User: The target is a DNA-binding protein from Eubacteriales.

Target sequence: MQRIRTIDKAYDELKAKDPETAISRHLVRQMVKQGVVPSLPSGNKRLVDVDVLEERIRKIVTGGTIE

Starting minibinder: DDDDDDEDEAQNVLTQFLIALLKLHDKLEYLRKNGKDKKLFRELRRLIKKYAKQFRKLRKKAKNSKRARRFYRAMKRFFRRLKRALERFKKKMQ

Here is the predicted structure of the unmutated complex.
């Protein structure tokens, strides 16, 4: 099943998995705000698929996976 | 912790640059799939040249913390792969 979370909760899950992460809450918000990670509006908040968010972050950490 | 103001400014600048790189990655994937869009290729080449200049300036900001240095190294690796992908595609278009 999809792991659907608010932006803040999605970040909290990332941080819990990797306390040494270079990823900031601001980055996650900007990724969602600028359409890099798909999201659903929910009132004043946006919901994201945490698995999709993690995959985008993995591309950053591993230096890209275009090929 | 004691460089919060510098960390916030540096993170904001690095964040915007990373977002630009992720958008560039998506455009390169589109170009790879569609193969013939010379307008998009020229746009991406222009952006990569612009981002290379900006990325050099960001190195100074990234020296201020371990977190920023790790972030910068990951972005450098990502950017290098994007440049290589575009050069490979350039050969394909010739």
């Amino acid at each position: 099943m999809q792991r659907i979370r608010t932006i803040d909760k999605a970040y909290d899950e990332l941080k819990a998995k990797d306390p040494e992460t270079a990823i900031s809450r601001h980055l996650v918000r900007q990724m969602v705000k600028q359409g890099v990670v798909p999201s659903l509006p929910s009132g004043n908040k946006r919901l994201v698929d945490v698995d999709v968010l993690e995959e985008r972050i993995r591309k950053i950490v591993t230096g890209g996976t275009i090929e | 912790d004691d460089d919060d103001d510098d960390e916030d400014e540096a993170q904001n600048v690095l964040t915007q640059f990373l977002i630009a790189l992720l958008k560039l990655h998506d455009k390169l994937e589109y170009l790879r799939k569609n193969g013939k869009d010379k307008k998009l290729f020229r746009e991406l080449r222009r952006l990569i040249k612009k981002y290379a200049k900006q990325f050099r300036k960001l190195r100074k900001k990234a020296k201020n913390s371990k977190r920023a240095r790790r972030f910068y190294r990951a972005m450098k690796r990502f950017f290098r792969r994007l440049k290589r992908a575009l050069e490979r595609f350039k050969k394909k278009m010739q």

Model: All structures and binding effects here are computed predictions, not experimental measurements.

User: What does T15S do in the binder's first helix?

Model: It is predicted to leave binding about the same, so the starting design remains the current lead. Thr15 rests against the target's His26, Leu27 and Gln30. Serine lacks its methyl group, but this design cannot be placed reliably enough to read new contacts.

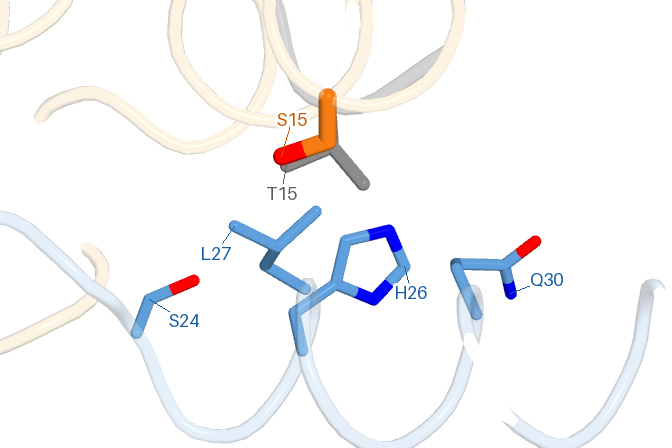
T15S near target Ser24, His26, Leu27 and Gln30, with the old side chain gray, the new one orange and target residues blue. In every panel, a dashed line is a polar contact in that particular model; the text follows the consensus of the predictions, so the two can differ.

User: And F71Y, in the third helix?

Model: Little change is expected, and it is not kept. Phe71 lies against the target's Leu27. Tyrosine adds a hydroxyl to the ring, but its placement is uncertain.

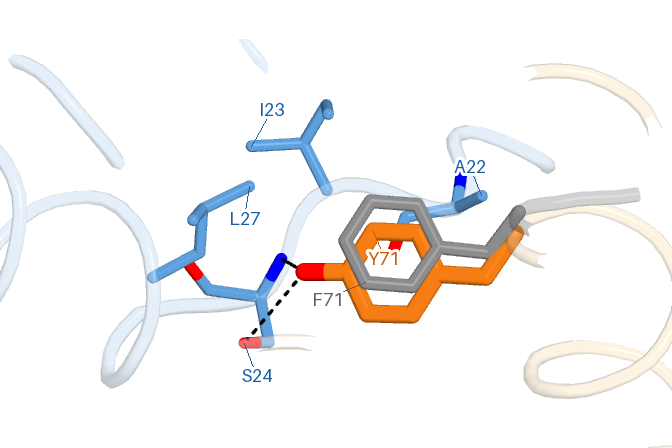
F71Y beside target Ala22, Ile23, Ser24 and Leu27.

User: What about D26E in the first helix?

Model: This substitution is expected to hurt. Asp26 forms a salt bridge with the target's Arg56. Glutamate keeps the charge but reaches farther, which may suit that pairing less well, though no dependable pose confirms it.

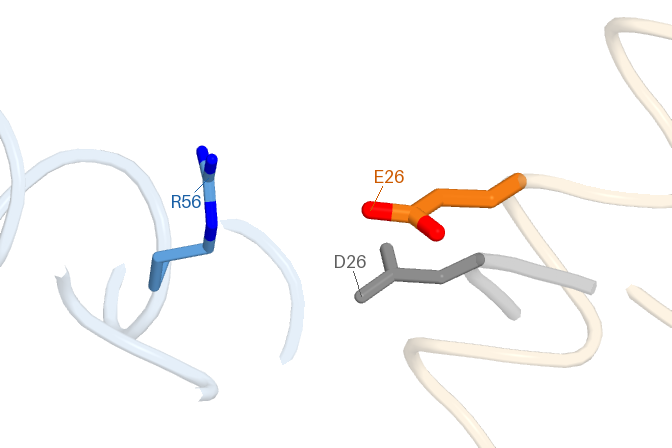
D26E with target Arg56.

User: How does nearby L28M fare?

Model: Predicted binding hardly moves, and the current lead stays. Leu28 only grazes the target's Ile66, so another hydrophobic residue may matter little. The methionine's position is unresolved.

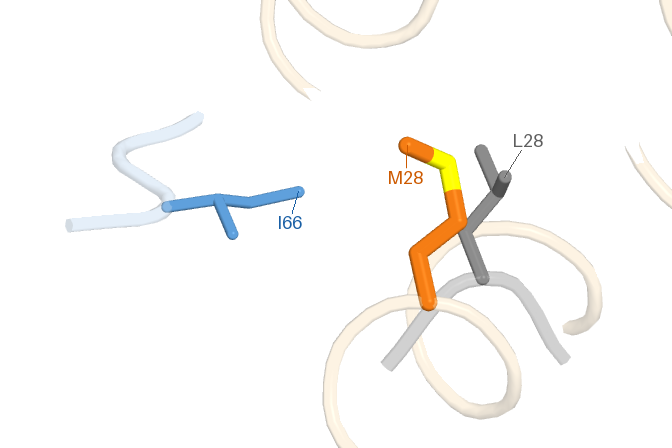
L28M with target Ile66.

User: What if I19E, R70K, R81Y and R88G come together?

Model: They are predicted to weaken binding. Ile19 sits among the target's Leu27, Gln30, Met31, Gln34 and Val36, a largely greasy patch where a charge is probably unwelcome. The binder's Arg70 and Arg88 form salt bridges with target Glu20 and Glu67, and its Arg81 hydrogen-bonds to the target backbone at Gly63 and Gly64. The new pose is uncertain, and no substitution can be singled out.

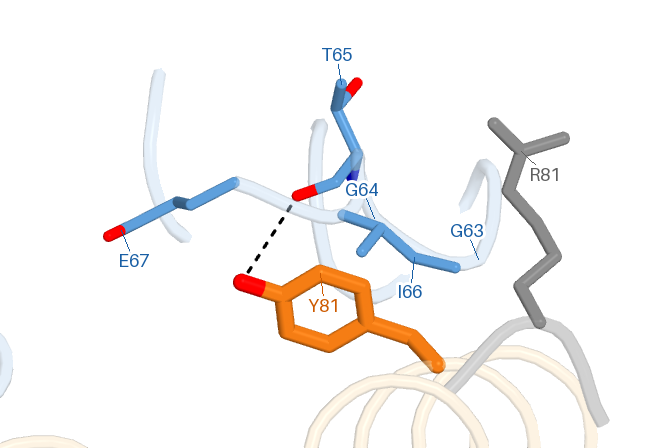
R81Y beside target Gly63, Gly64, Thr65, Ile66 and Glu67.

User: What happens with L18A in the first helix?

Model: It is predicted to strengthen binding greatly and becomes the current lead. Leu18 presses on the target's Leu27 and Ile60, which alanine only brushes. Meanwhile, binder Leu22 gains contact with target Arg56 and Lys59, and binder Phe71 with target Ile60. Removing bulk may let these neighbors settle closer.

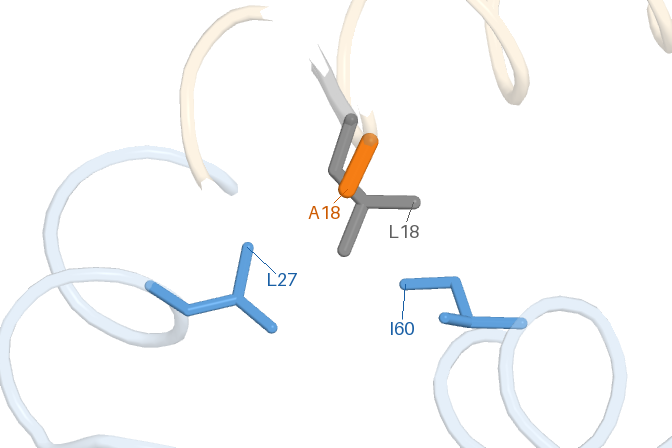
L18A with target Leu27 and Ile60.

User: With Ala18 in place, what does R67Y do in the third helix?

Model: Weaker binding is predicted. Arg67 touches the target's Ala22 and lies near its like-charged Lys15. Tyrosine removes that repulsion and rests on target Thr21 and Ala22, while binder Gln11 reaches target Ser24. These contacts do not explain the setback.

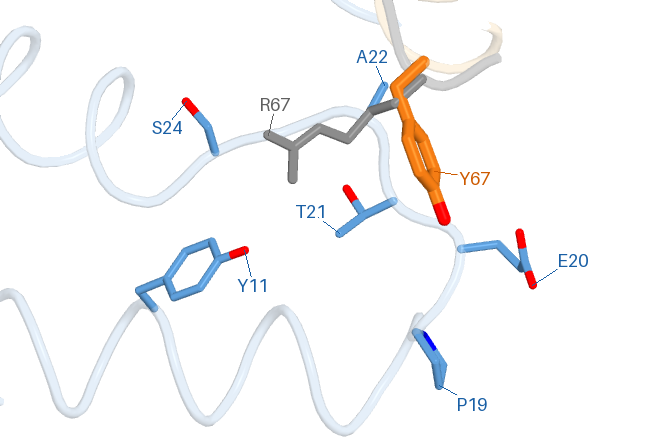
R67Y near target Tyr11, Pro19, Glu20, Thr21, Ala22 and Ser24.

User: How about L22M, H25R, R70M and F71M?

Model: This design is expected to hurt a great deal. Met22 picks up the target's Met31 but loses its Arg56 and Lys59. His25 lies against target Lys59 and Ile66, whereas Arg25 brings a positive charge close to that lysine. Met70 gives up a hydrogen bond to the backbone of target Glu20, and Met71 only skims the surface. Any of these could contribute.

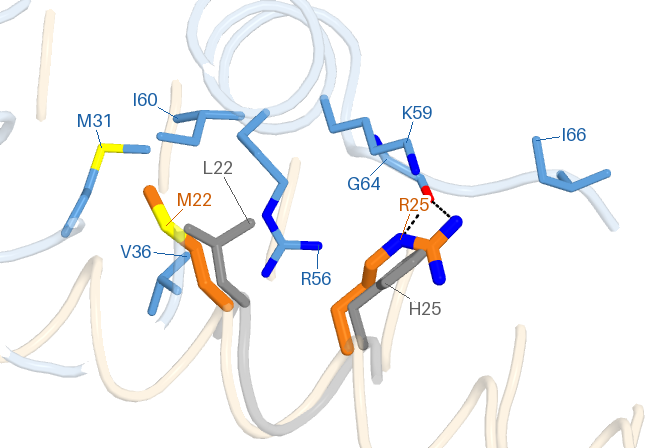
L22M and H25R with target Met31, Val36, Arg56, Lys59, Ile60, Gly64 and Ile66.

User: What does T15S do alongside Ala18?

Model: Again, no real change is predicted, and it is not adopted. Serine keeps the target's Leu27 but lets go of its His26 and Gln30. New contacts from binder Asp6 to target Arg25 and His26, and from binder Asn12 to His26, may compensate.

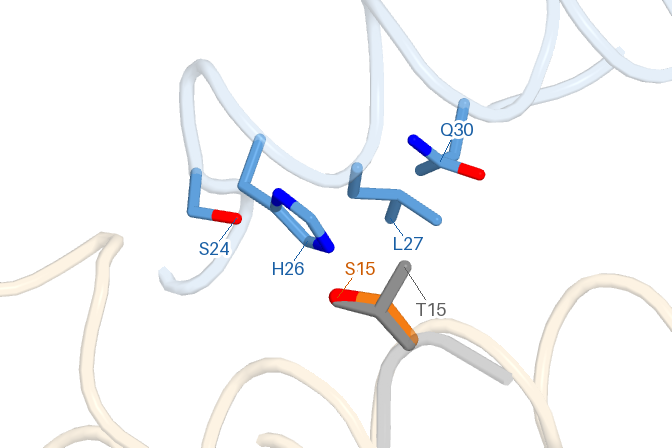
T15S near target Ser24, His26, Leu27 and Gln30.

User: And D3E, F71Q, R77H and R88P as a group?

Model: They are predicted to weaken binding sharply. Binder position 3 has no lasting target contact either way. Gln71 trades hydrophobic packing on the target's Leu27 and Ile60 for a hydrogen bond to its Ala22 backbone. His77 loses the bond to the target's Val61 backbone. Pro88 loses the salt bridge to target Glu67 and may also distort the third helix. Their separate effects are unknown.

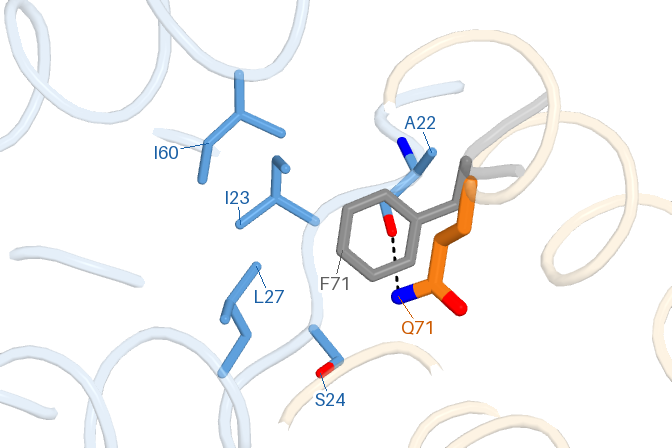
F71Q with target Ala22, Ile23, Ser24, Leu27 and Ile60.

User: What about D3K, I19Q, F71M and L82F?

Model: A large loss in binding is predicted. The binder's Asp3 and Leu82 have no steady target contacts, but its Ile19 lies against target Gln30, Met31 and Gln34, and its Phe71 against target Leu27 and Ile60. Disturbing those hydrophobic contacts is a plausible cause, though the design has no trustworthy pose.

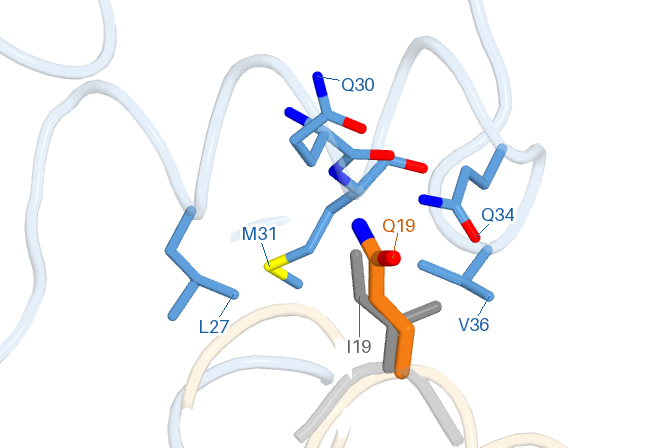
I19Q, laid onto the earlier design's pose, with target Leu27, Gln30, Met31, Gln34 and Val36.

User: Does D6L, in the binder's opening loop, matter?

Model: It is expected to make little difference. Neither aspartate nor leucine holds a steady contact with the target.

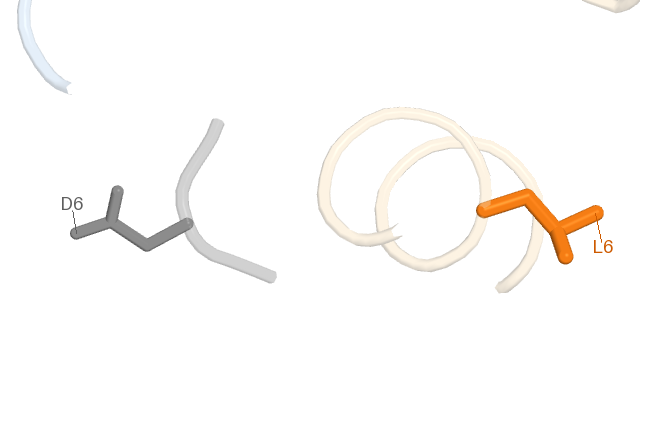
D6L, with the old binder laid onto the new pose and no target residue close enough to draw.

User: And D6N?

Model: Predicted binding is again about level, so Asp6 stays. Asparagine also makes no lasting contact, suggesting that this charge is dispensable.

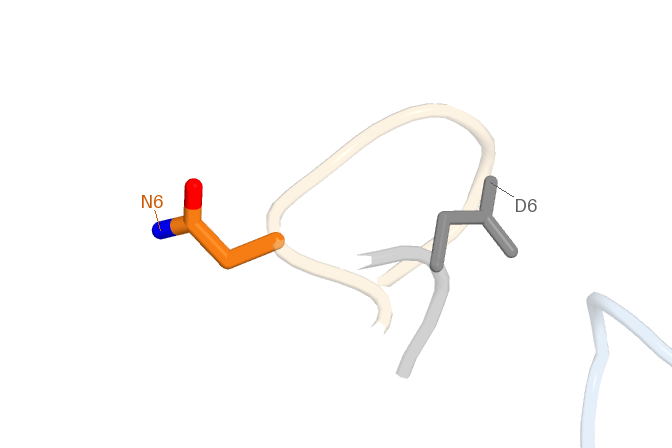
D6N, with the old binder laid onto the new pose and no target residue within drawing range.

User: What does D26Q do?

Model: It is predicted to weaken binding. Neutral glutamine loses the salt bridge to the target's Arg56 and only grazes its Val36, while binder Leu22 also slips off Arg56. New hydrogen bonds from binder Gln11 and Arg67 apparently cannot compensate. Together with D26E, this suggests that aspartate's short reach matters, and perhaps its charge too.

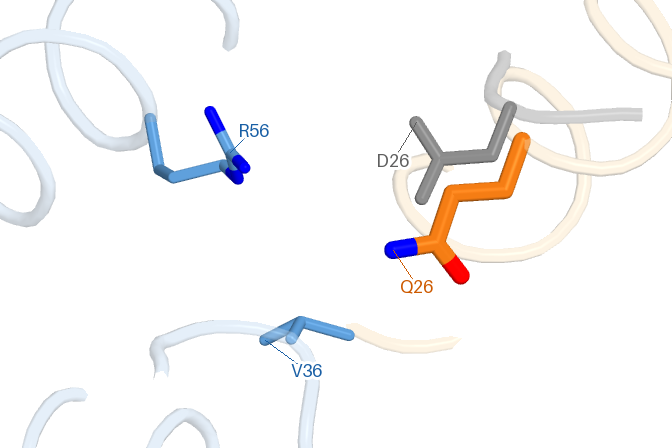
D26Q with target Val36 and Arg56.

User: How does F71L fare?

Model: It is expected to help and joins Ala18 in the current lead. Where phenylalanine presses on the target's Leu27 and Ile60, leucine touches them and Ala22 only lightly, and binder Ile19 now reaches target Leu27. A smaller, still hydrophobic side chain may let the first helix fit better.

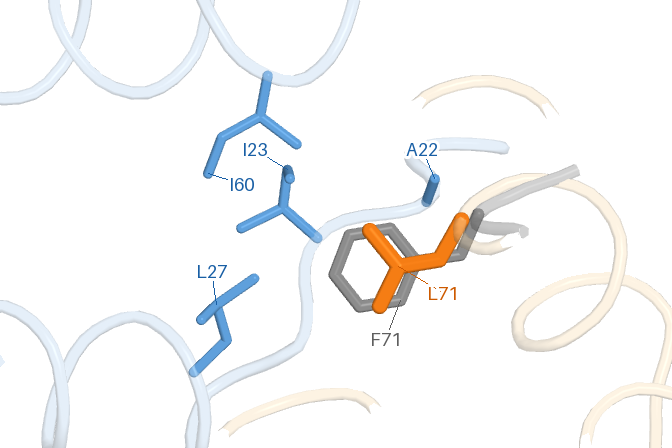
F71L with target Ala22, Ile23, Leu27 and Ile60.

User: What if N12H, T15S, R70K and R81N are added?

Model: The combination is predicted to strengthen binding, and all four enter the current lead. His12 keeps asparagine's hydrogen bond to the target's His26 and also rests against it, while Ser15 retains only target Leu27. Lys70 keeps the backbone bond to target Glu20 and touches Ala22, as binder Lys66 takes over the Glu20 salt bridge. Asn81 moves a backbone hydrogen bond from target Thr62 to Gly63 and contacts Thr65. Binder Leu82 gains target Ile66, though binder Gln16 loses its bond to target Gln34. No single substitution can take the credit.

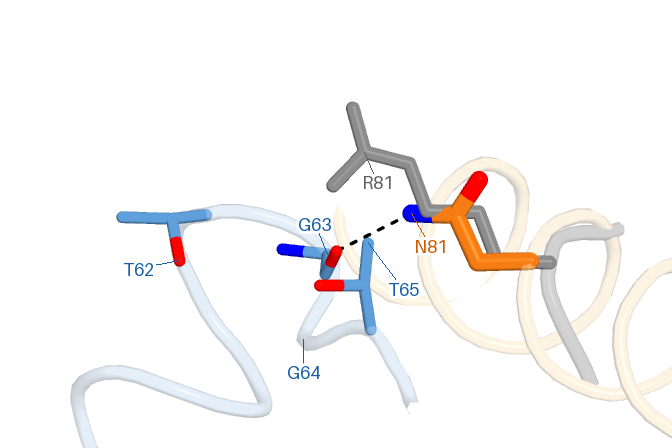
R81N with target Thr62, Gly63, Gly64 and Thr65.

User: What about Q11L, K23Y, M75V and F78S?

Model: Together they are expected to hurt badly. Leu11 leaves the target's Ser24, Tyr23 loses the hydrogen bond to target Gln34 and the contact with Val36, and Val75 loses a faint touch on target Ile60. Phe78 spreads across target Lys59, Ile60, Gly63 and Gly64, but serine reaches only Gly63. Losing that ring may be costly, although it is not changed alone.

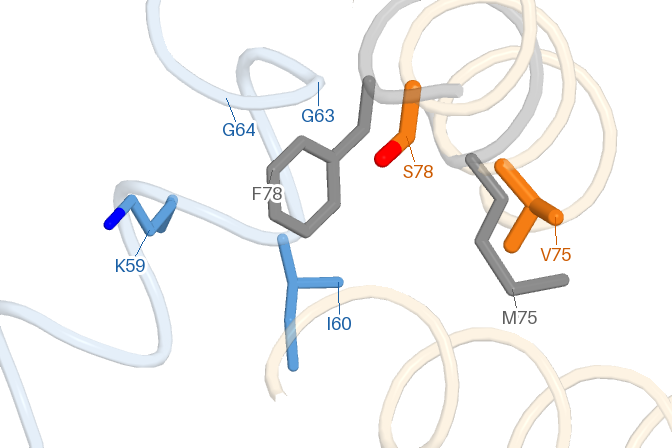
F78S and M75V with target Lys59, Ile60, Gly63 and Gly64.

User: And D4L, L28R, R77H and N81Q?

Model: Much weaker binding is predicted, and the pose shifts. Leu4 loses the salt bridge to the target's Arg25, and Arg28 gives up leucine's packing on target Ile66. His77 keeps the backbone bond to target Val61, but Gln81 touches target Gly63 without hydrogen-bonding to it. Binder His25 also leaves target Ile66, so uncovering that hydrophobic residue may be part of the cost.

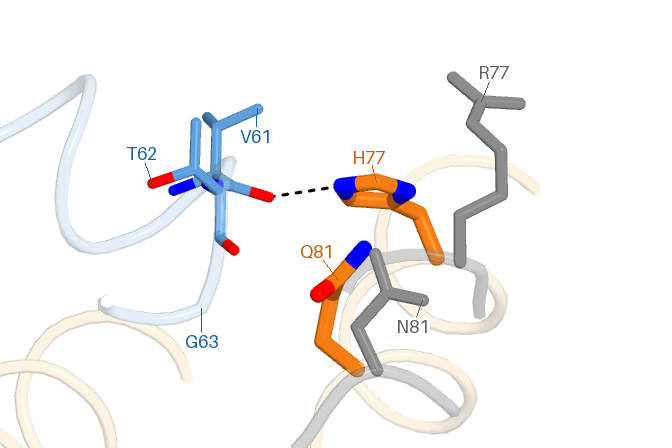
N81Q and R77H, with the old binder laid onto the new pose, near target Val61, Thr62 and Gly63.

User: What does K92L do near the end of the third helix?

Model: It is expected neither to help nor to hurt, and is not kept. Leucine drops lysine's salt bridge with the target's Glu67, perhaps tolerably because binder Arg88 also pairs with that glutamate in the current lead.

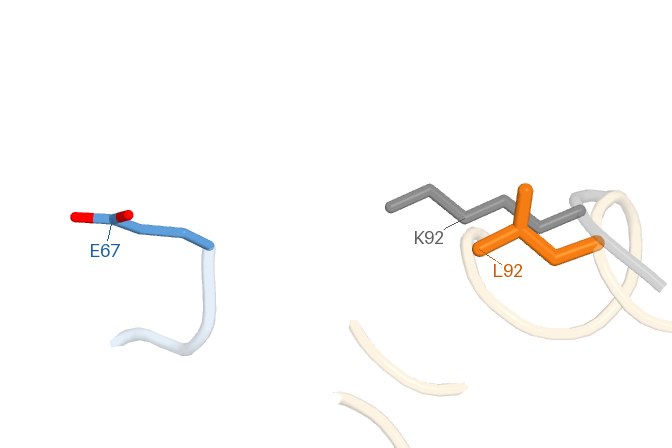
K92L with target Glu67.

User: Which design is best overall?

Model: The one carrying N12H, T15S, L18A, R70K, F71L and R81N. It is predicted to bind far more strongly than the start, with a confidently modelled interface.

Its sequence: DDDDDDEDEAQHVLSQFAIALLKLHDKLEYLRKNGKDKKLFRELRRLIKKYAKQFRKLRKKAKNSKRARKLYRAMKRFFRNLKRALERFKKKMQ

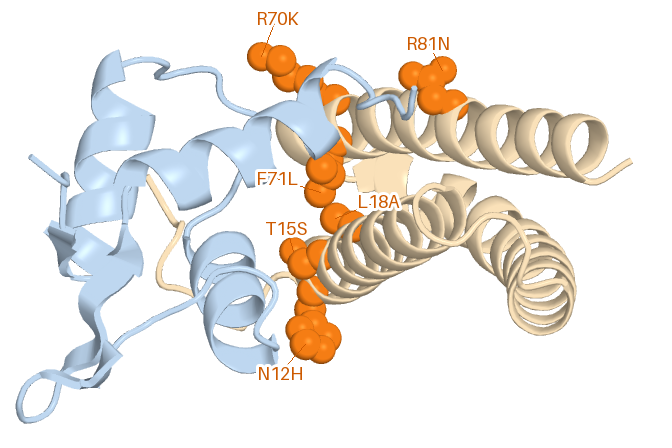
The final complex, with the target pale blue, the binder pale orange and side chains that differ from the start as orange spheres.

User: What does this target want from a binder?

Model: The predictions favor a hydrophobic center without excess bulk. Binder Ile19 and Leu22 cover the surface around target Leu27, Met31, Val36 and Ile60, with small Ala18 and moderate Leu71 apparently leaving them room. Binder Phe78 lies across the target's Lys59 to Gly64 stretch, while binder His25, Leu28 and Leu82 meet target Ile66.

Around that center, they favor aspartate at binder position 26 facing target Arg56, and arginine over tyrosine at 67. Hydrogen-bonding side chains at binder positions 12, 23, 70, 77 and 81 and salt bridges to target Glu20, Arg25 and Glu67 complete the rim, though their individual worth is unknown. Binder positions 6, 15 and 92 tolerate the substitutions tried.

The clearest things to avoid are leucine at binder position 18 and a longer side chain at 26. Evidence from combined substitutions also argues, less firmly, against polar residues at 19 or 71, arginine at 25 or 28, a small residue at 78 and proline in the third helix.